# Side-chain replacements in a minibinder against a cellulose synthase

The binder covers a surface of strands, loops and adjoining helices on a cellulose synthase from Comamonadaceae, where exposed tryptophans lie among aliphatic and polar side chains. The target sequence may represent a single domain of the protein. All structures and binding outcomes here are computed predictions, and none is measured in an assay.

Target sequence: MSDVNSGHPTDVSEHLARQQCARQWRHFLHALAAEFATALSPADLRILSRRIGLRFATELPLPPQPTLDGVQAAMSRQWQDLDWGWVNLVQHADHVEIVHACSPLTAAFGAAASDWATGFLEGVYQQWFDQQGAPGLTVSQTQAADSWGSVSFRLGR

Starting minibinder, 76 residues: SREEVEKVAKEIEELEAELREAIEKSEKLSEEEKRKLKKFVVSAEYLRFRGARKGDEESLRLVKDKLEEEIARVRS

A model of the two together, with the target as the first chain:
Amino acid sequence: MSDVNSGHPTDVSEHLARQQCARQWRHFLHALAAEFATALSPADLRILSRRIGLRFATELPLPPQPTLDGVQAAMSRQWQDLDWGWVNLVQHADHVEIVHACSPLTAAFGAAASDWATGFLEGVYQQWFDQQGAPGLTVSQTQAADSWGSVSFRLGR
Amino acid sequence: SREEVEKVAKEIEELEAELREAIEKSEKLSEEEKRKLKKFVVSAEYLRFRGARKGDEESLRLVKDKLEEEIARVRS
């Protein structure tokens, strides 16, 4: 018996990711990202995205927290309120691992934008950690976004 | 219905625990594979939270199916 519908609807991650961006905005943001990609290099788009993240976190500041668990809870509350997933922070010997689950960036801007659009999260986390008094520490991406929207960063020297 | 949403959400929570146990007990998964699966479990936890809050039974059933698939794969 041949499989007439081998296309299968359905990578579950793709279906659920599509729901992460409101239908009202999805096509517009996709077009916006595509137009930006014709005008700017990926490196420039990542820099712009990072600056947008810094501005975002300046406008939605994180009050100082006494512990890393408190920082995690405060960050995740902000993300949950926005339907942007949530975050886990893991202390290691020489850095903090930042794992953002279920980011909507790929659903909003399209798969081709993923590598530069995650610069936005890098900027948000940089500004939020600066607000916690982490001078001289830098947030940088350590793993690309997966199909579920999980993306990893590190805070360290 | 709300009753069915709550039932499926509870089933998902149990599957999350089952997958975490299967990951921990696996001798064939590399540390990188275990890390990727643990990140998937966290994604599933968030999606359960969102689906339950929104009453989205369809999304919850998809998350449940994916968890069952991954448990079977890890245990194979």

At the start, the binder's second helix runs across target Trp86, Cys102 and Trp148, with salt bridges to target Glu97 at one end and Asp83 at the other. Its third helix meets the target helix bearing Val12, His15 and Gln19. Each step modifies the best design so far and is compared with it.

## 1. Y46S

Carrying Y46S, the binder is predicted to bind far worse than the starting design. Binder Tyr46, in the second helix, lies against target Gly85, Trp86 and Cys102 and hydrogen-bonds to the Gly85 backbone. The serine variant cannot be placed reliably on the target. Serine retains a hydroxyl but is probably too short to reach that backbone or fill the ring's space. Tyr46 stays.

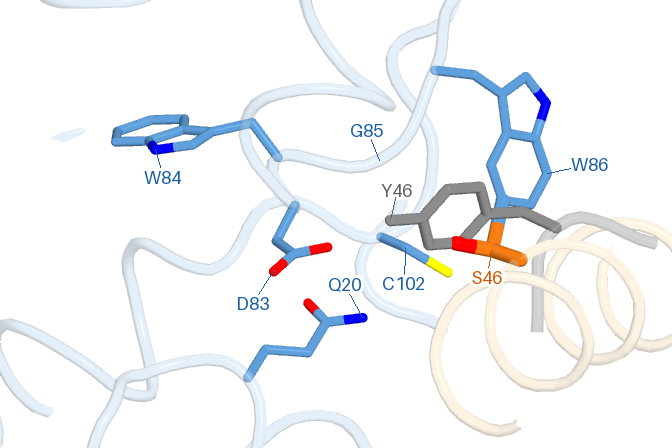
Y46S, with the old side chain in gray, the new one in orange and target residues including Gly85, Trp86 and Cys102 in blue. Dashes in these pictures mark polar contacts in a single prediction; some don't hold up in repeat predictions, and the text doesn't count them.

## 2. E45S and K66M

Predicted engagement of the target by the E45S/K66M variant remains about the same. Binder position 45, in the second helix, only grazes target Trp86 as either glutamate or serine. In the third helix, Met66 keeps the lysine's contact with target Trp148 and adds Val12, Ser13 and Leu16. Binder Leu62 gains target Leu16, while binder Lys39 loses target Val99. The added contacts bring no clear net benefit, and neither replacement is kept.

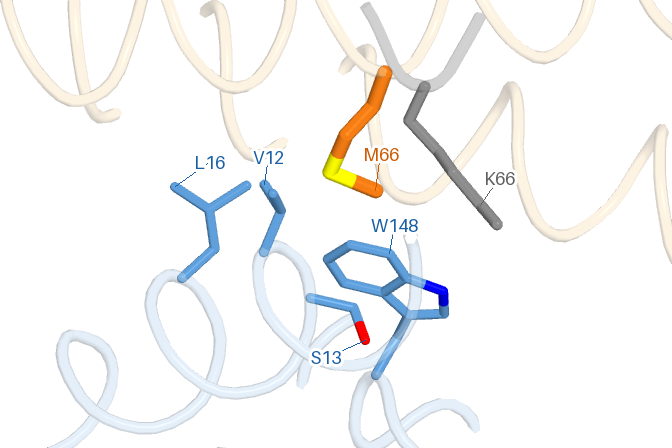
K66M beside target Val12, Ser13, Leu16 and Trp148.

## 3. R50W

Consider R50W: relative to the best design so far, the predicted affinity is greatly lowered. Binder Arg50, in the second helix, makes only glancing contact with target Leu16, Gln19 and Gln20, yet the tryptophan variant has no dependable binding position. A broad, rigid indole may fit poorly where a flexible, polar chain can bend between neighbors. Arg50 is retained.

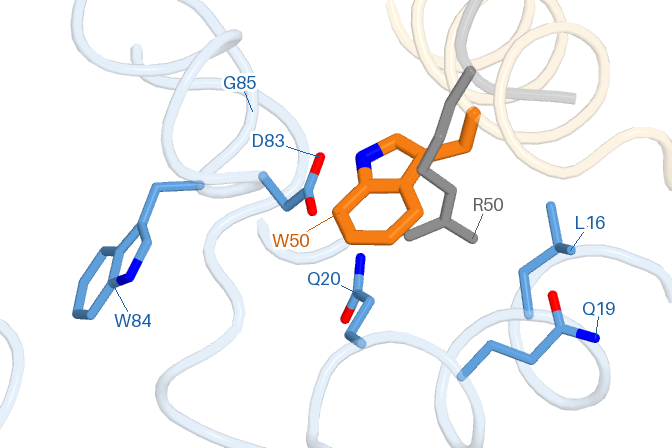
R50W near target Leu16, Gln19, Gln20 and Asp83.

## 4. K39Y and S43P

According to the prediction, the K39Y/S43P variant binds far worse than the best design so far. In the second helix, binder Lys39 rests on target Val99 and hydrogen-bonds to Gln143 and Ser152, while binder Ser43 touches target Trp148 and hydrogen-bonds to Ser150. No trustworthy complex emerges for the variant. Proline could distort the helix and tyrosine could disrupt the lysine's bonds, but their effects are not separated here. Both are discarded.

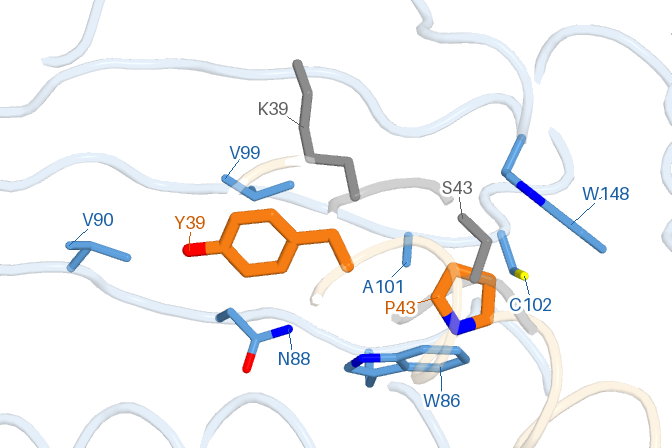
K39Y and S43P with target residues including Trp86, Val99 and Trp148.

## 5. K39F

With K39F alone, the binder is expected to bind far worse than the best design so far. Its placement on the target is uncertain. Phenylalanine offers a nonpolar surface for target Val99, but it cannot replace the lysine's hydrogen bonds to Gln143 and Ser152. This suggests that the site prefers a slender chain with a polar tip, and Lys39 stays.

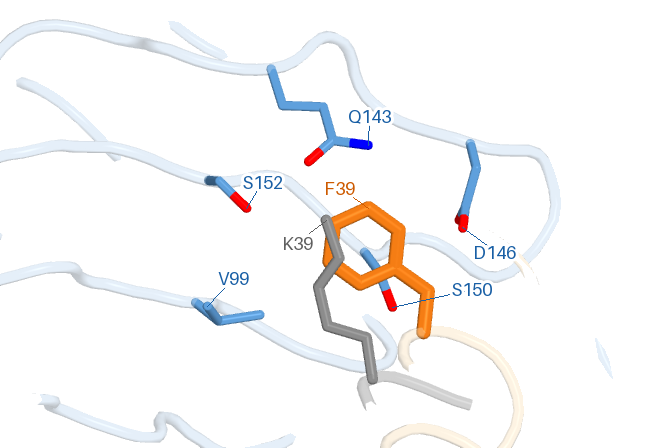
K39F beside target Val99, Gln143 and Ser152.

## 6. F40M and Y46F

Modelled engagement by the F40M/Y46F variant falls sharply. In the second helix, Met40 touches target Trp148 as Phe40 does. Binder Phe46 keeps the ring contacts with target Gly85, Trp86 and Cys102 but lacks the hydrogen bond to the Gly85 backbone. Binder Ser43 also loses its bond to target Ser150.

New contacts from binder Lys39 to target Glu97 and from binder Glu58 to target His15 do not compensate. The missing hydrogen bonds are a plausible cause, although either replacement could be responsible. Neither is kept.

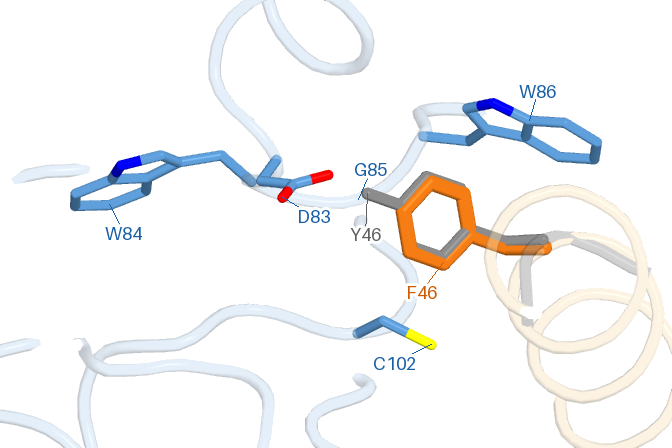
Y46F with target Gly85, Trp86 and Cys102.

## 7. Y46W and F49L

Consider Y46W together with F49L: the computed affinity is much lower than that of the best design so far. Binder Tyr46 and Phe49, a helical turn apart, both lean on target Trp86, and Phe49 also meets target Gln80. The variant yields no reliable arrangement to inspect. Enlarging one ring and removing the other may spoil their joint fit, and the pair is dropped.

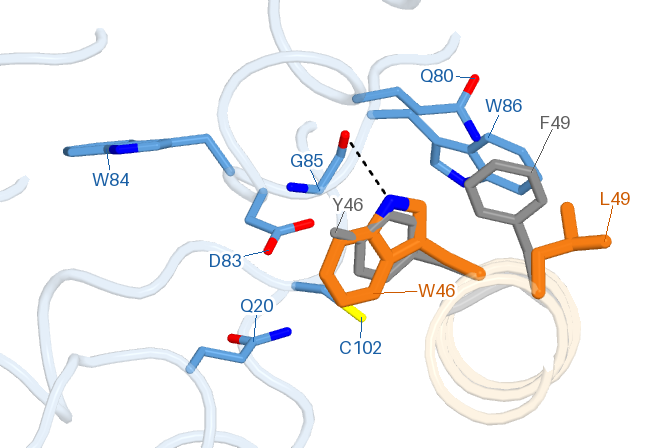
Y46W and F49L near target Gln80, Gly85, Trp86 and Cys102.

## 8. R20K

According to the prediction, the R20K variant binds about as well as the best design so far. Binder position 20 lies in the first helix, and neither side chain contacts the target consistently. Elsewhere, binder Arg50 settles against target Gln20. The result fits a charge-preserving exchange away from the interface, and it is not carried forward.

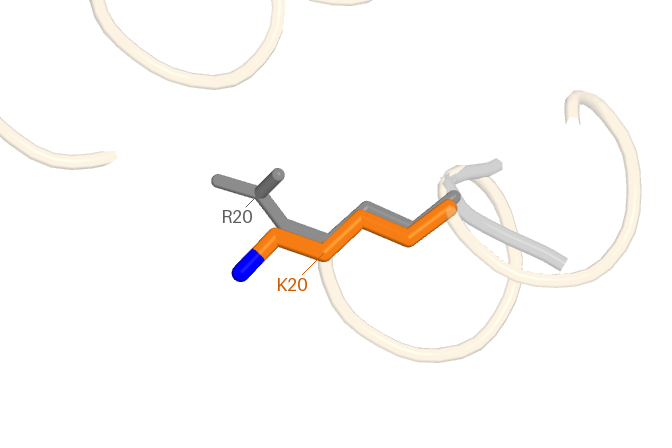
R20K, with no target residue close enough to be drawn.

## 9. V42L

Carrying V42L, the binder is predicted to bind better than the best design so far. Binder Val42, in the second helix, only skims target Trp86, Asn88 and Ala101. Leucine reaches one carbon farther and sits against Asn88, Val99 and Ala101 on the target's strands. It probably fills space that valine leaves open, and its greater preference for helices may also help. V42L is carried forward.

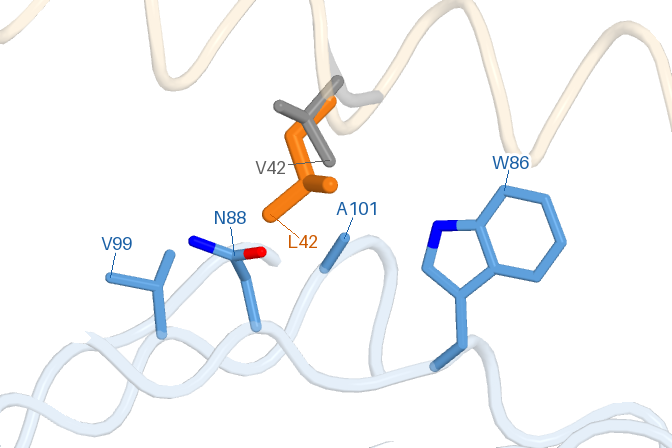
V42L facing target Trp86, Asn88, Val99 and Ala101.

## 10. F49K

Predicted engagement by the F49K variant weakens greatly. Binder Phe49 covers target Gln80 and Trp86, whereas lysine finds no lasting partner. Binder Leu42 and Ser43 also lose contact with target Val99 and Trp148, respectively, although binder Tyr46 gains target Gln80 and binder Leu62 gains target Leu16. A flexible, charged chain appears to be a poor substitute for a ring beside the target's indole. Phe49 stays.

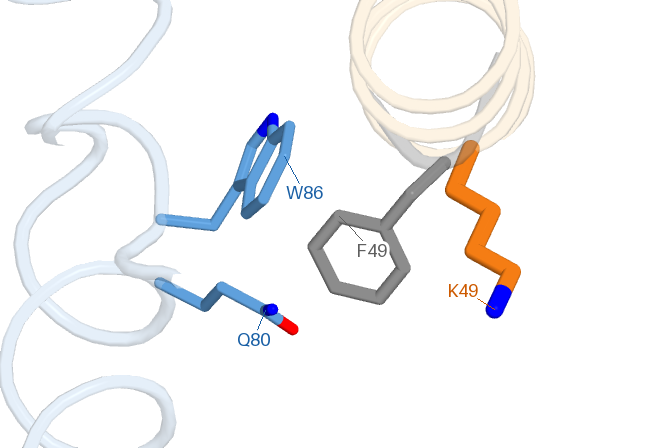
F49K beside target Gln80 and Trp86.

## 11. E45A

Consider E45A: relative to the best design so far, the predicted affinity is raised. Where binder Glu45 only brushes target Trp86, alanine rests against it. Binder Leu42 gains a backbone hydrogen bond with that tryptophan, binder Leu47 reaches target Leu16, and binder Leu62 leaves target His15.

A small, nonpolar side chain may let the helix seat more closely. Small size alone may not suffice, since serine brings no gain in step 2, though it is tested there alongside K66M and without Leu42. E45A is carried forward.

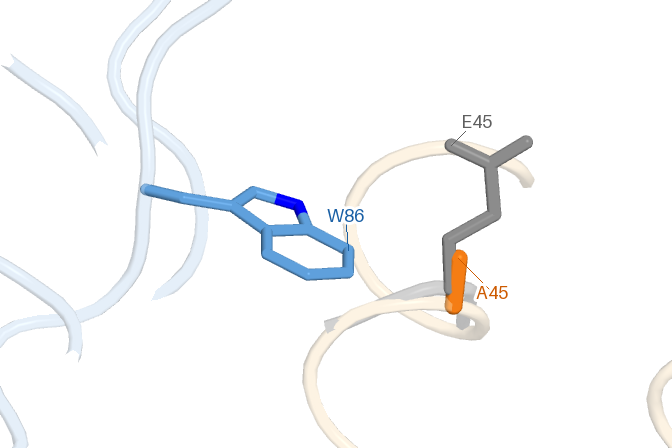
E45A next to target Trp86.

## 12. E69S

The prediction has the E69S variant binding much like the best design so far. Neither glutamate nor serine at this position in the binder's third helix maintains contact with the target, so the charge appears to matter little to the interface. The replacement is not adopted.

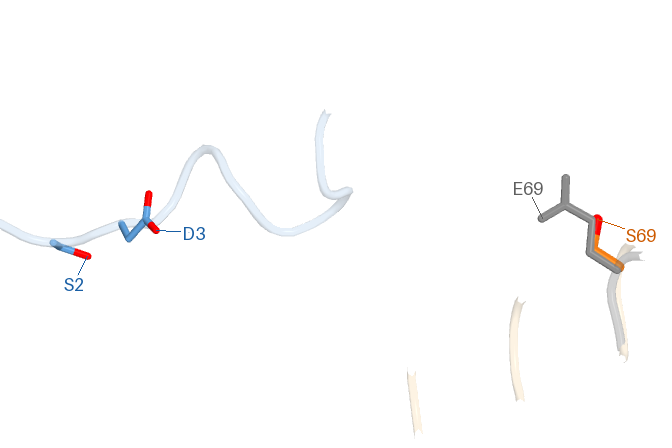
E69S with target Ser2 and Asp3.

## 13. L42V

Carrying the reversion L42V, the binder is expected to bind worse than the best design so far. Binder Leu42 contacts target Trp86, Asn88, Val99 and Ala101 and has a backbone hydrogen bond with Trp86. Valine retains only marginal contact with Asn88 and Ala101. This supports the inference that leucine's reach matters, including when Ala45 is present. Leu42 stays.

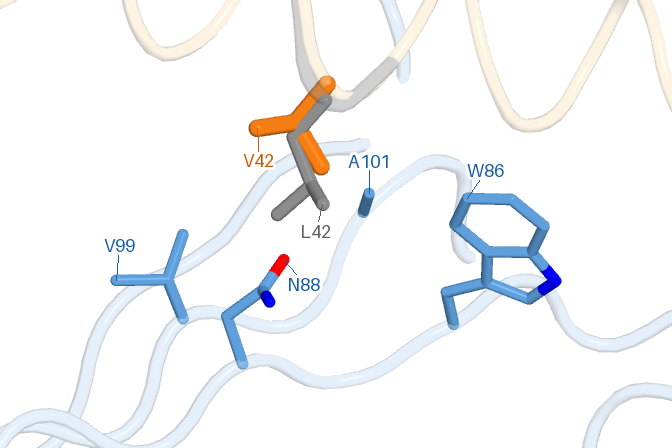
L42V facing target Trp86, Asn88, Val99 and Ala101.

## 14. K54R and E57L

Computed engagement by the K54R/E57L variant strengthens. At the end of the second helix, binder position 54 exchanges a salt bridge with target Asp83 for a hydrogen bond to the backbone of target Gln19. Binder Arg50 gains a hydrogen bond to Gln19 and loses its packing against target Gln20, while binder Ser59 gives up its bond to Gln19.

Position 57, in the binder's third helix, has no persistent target contact before or after. The rearranged bonds may explain the gain, but an indirect contribution from Leu57 cannot be excluded. Both replacements are carried forward.

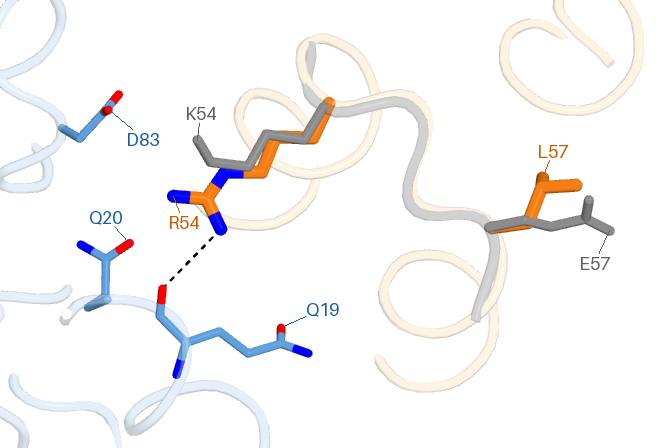
K54R and E57L with target Gln19, Gln20 and Asp83.

## 15. R50T

Consider R50T: the modelled affinity drops far below that of the best design so far. Binder Arg50 now hydrogen-bonds to target Gln19, Gln20 and the backbone of Leu16. With threonine, the binder has no well-defined position on the target. Threonine is probably too short to reach these partners, and together with R50W the result suggests a need for length, flexibility and hydrogen-bond donors. Arg50 stays.

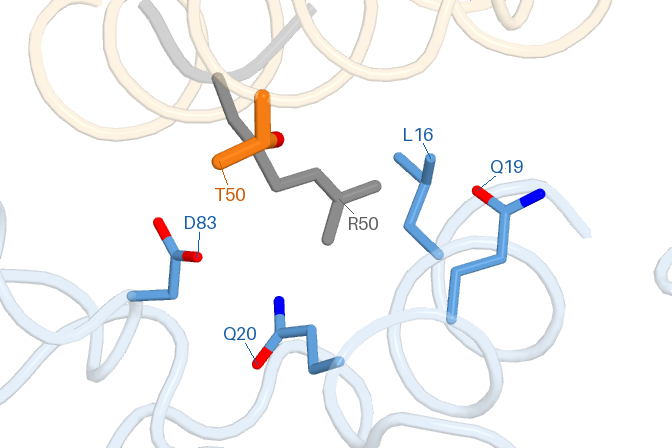
R50T near target Leu16, Gln19, Gln20 and Asp83.

## 16. L42K and L47N

According to the prediction, the L42K/L47N variant binds far worse than the best design so far. Binder Leu42 covers the target's strands, and Leu47, also in the second helix, contacts target Leu16, Cys102 and Trp148. The variant's contacts cannot be assigned with confidence. Burying a charge and an amide on these largely nonpolar patches is likely to be costly, though the share of each is unknown. Both leucines remain.

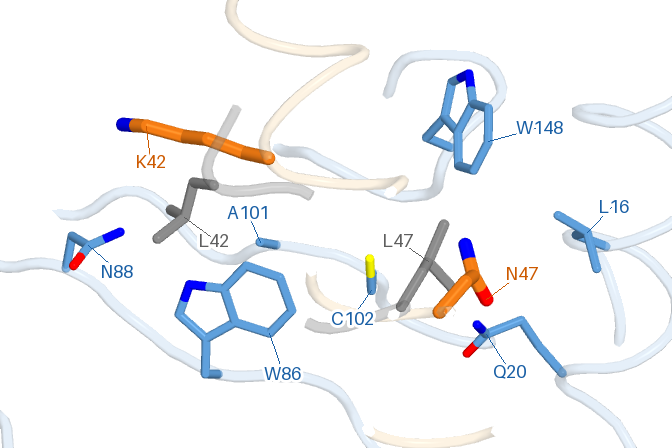
L42K and L47N among target residues including Leu16, Trp86, Ala101 and Trp148.

## 17. E32N and F40Y

With E32N and F40Y, the binder is predicted to bind far worse than the best design so far. Early in the second helix, position 32 loses a faint contact with target Gln143. Binder Tyr40 keeps target Trp148, adds Asp146 and hydrogen-bonds to Ser147. Binder Lys39, Leu62 and Val63 gain target Glu97, His15 and Leu16, respectively.

However, binder Lys39 loses target Ser150, binder Leu47 loses target Leu16, and binder Arg50 loses its bond to target Gln19. These mixed changes do not clearly explain so large a decline or assign it to either replacement. Neither is kept.

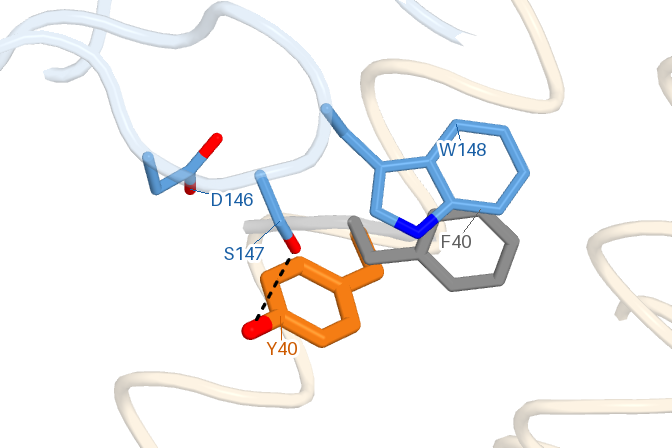
F40Y beside target Asp146, Ser147 and Trp148.

## 18. A45F

Predicted engagement by the A45F variant weakens. Binder Phe45 still meets target Trp86, but binder Leu42 loses its backbone hydrogen bond with that residue and binder Phe49 loses contact with it. Binder Tyr46 gains packing and a hydrogen bond with target Gln20. The added ring seems to displace its neighbors from the tryptophan, and Ala45 is retained.

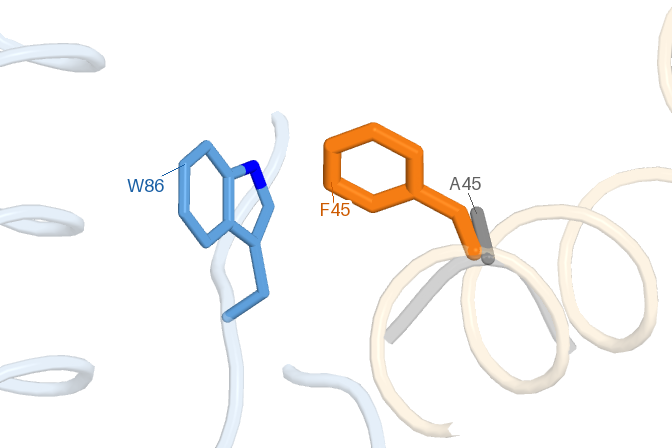
A45F next to target Trp86.

## The final design and what the target favors

The best design overall comes from step 14 and carries V42L, E45A, K54R and E57L. It is predicted to bind far better than the starting design, and its interface is modelled with confidence.

Final sequence: SREEVEKVAKEIEELEAELREAIEKSEKLSEEEKRKLKKFVLSAAYLRFRGARRGDLESLRLVKDKLEEEIARVRS

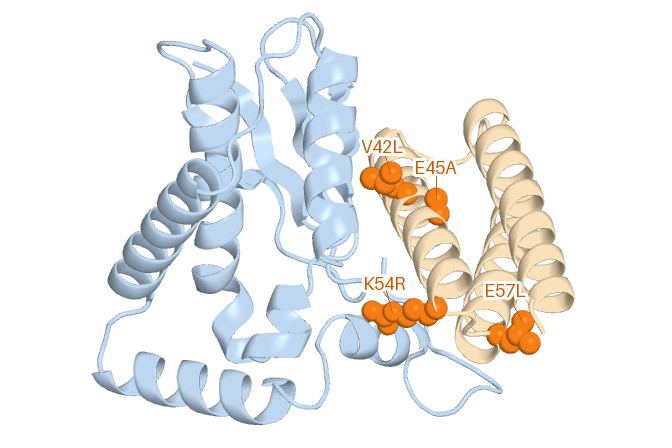
The whole final complex, with the target in pale blue, the binder in pale orange and side chains that differ from the start as orange spheres.

The predictions favor a second helix fitted closely around target Trp86. On the binder, this means leucine at 42 to reach the strands, a small nonpolar alanine at 45, tyrosine at 46 for both ring contact and a bond to the target backbone, and phenylalanine at 49. Binder Phe40, Ser43 and Leu47 cover target Trp148, although each is replaced only as part of a pair. Binder Leu62 and Lys66 add contacts from the third helix.

Around this center, the predictions favor long, basic side chains: binder Lys39 toward target Gln143 and Ser152, and binder Arg50 toward target Leu16, Gln19 and Gln20. Binder Arg54, which bonds to the backbone of target Gln19, is favored in combination with Leu57. The salt bridge from binder Arg53 to target Asp83 remains but is untested.

The predictions disfavor aromatic side chains in place of binder Lys39, Ala45 or Arg50, shorter side chains at 42, 46 or 50, and charge in place of the ring at 49. Added contacts alone do not ensure better predicted binding, particularly when existing ones are lost in exchange.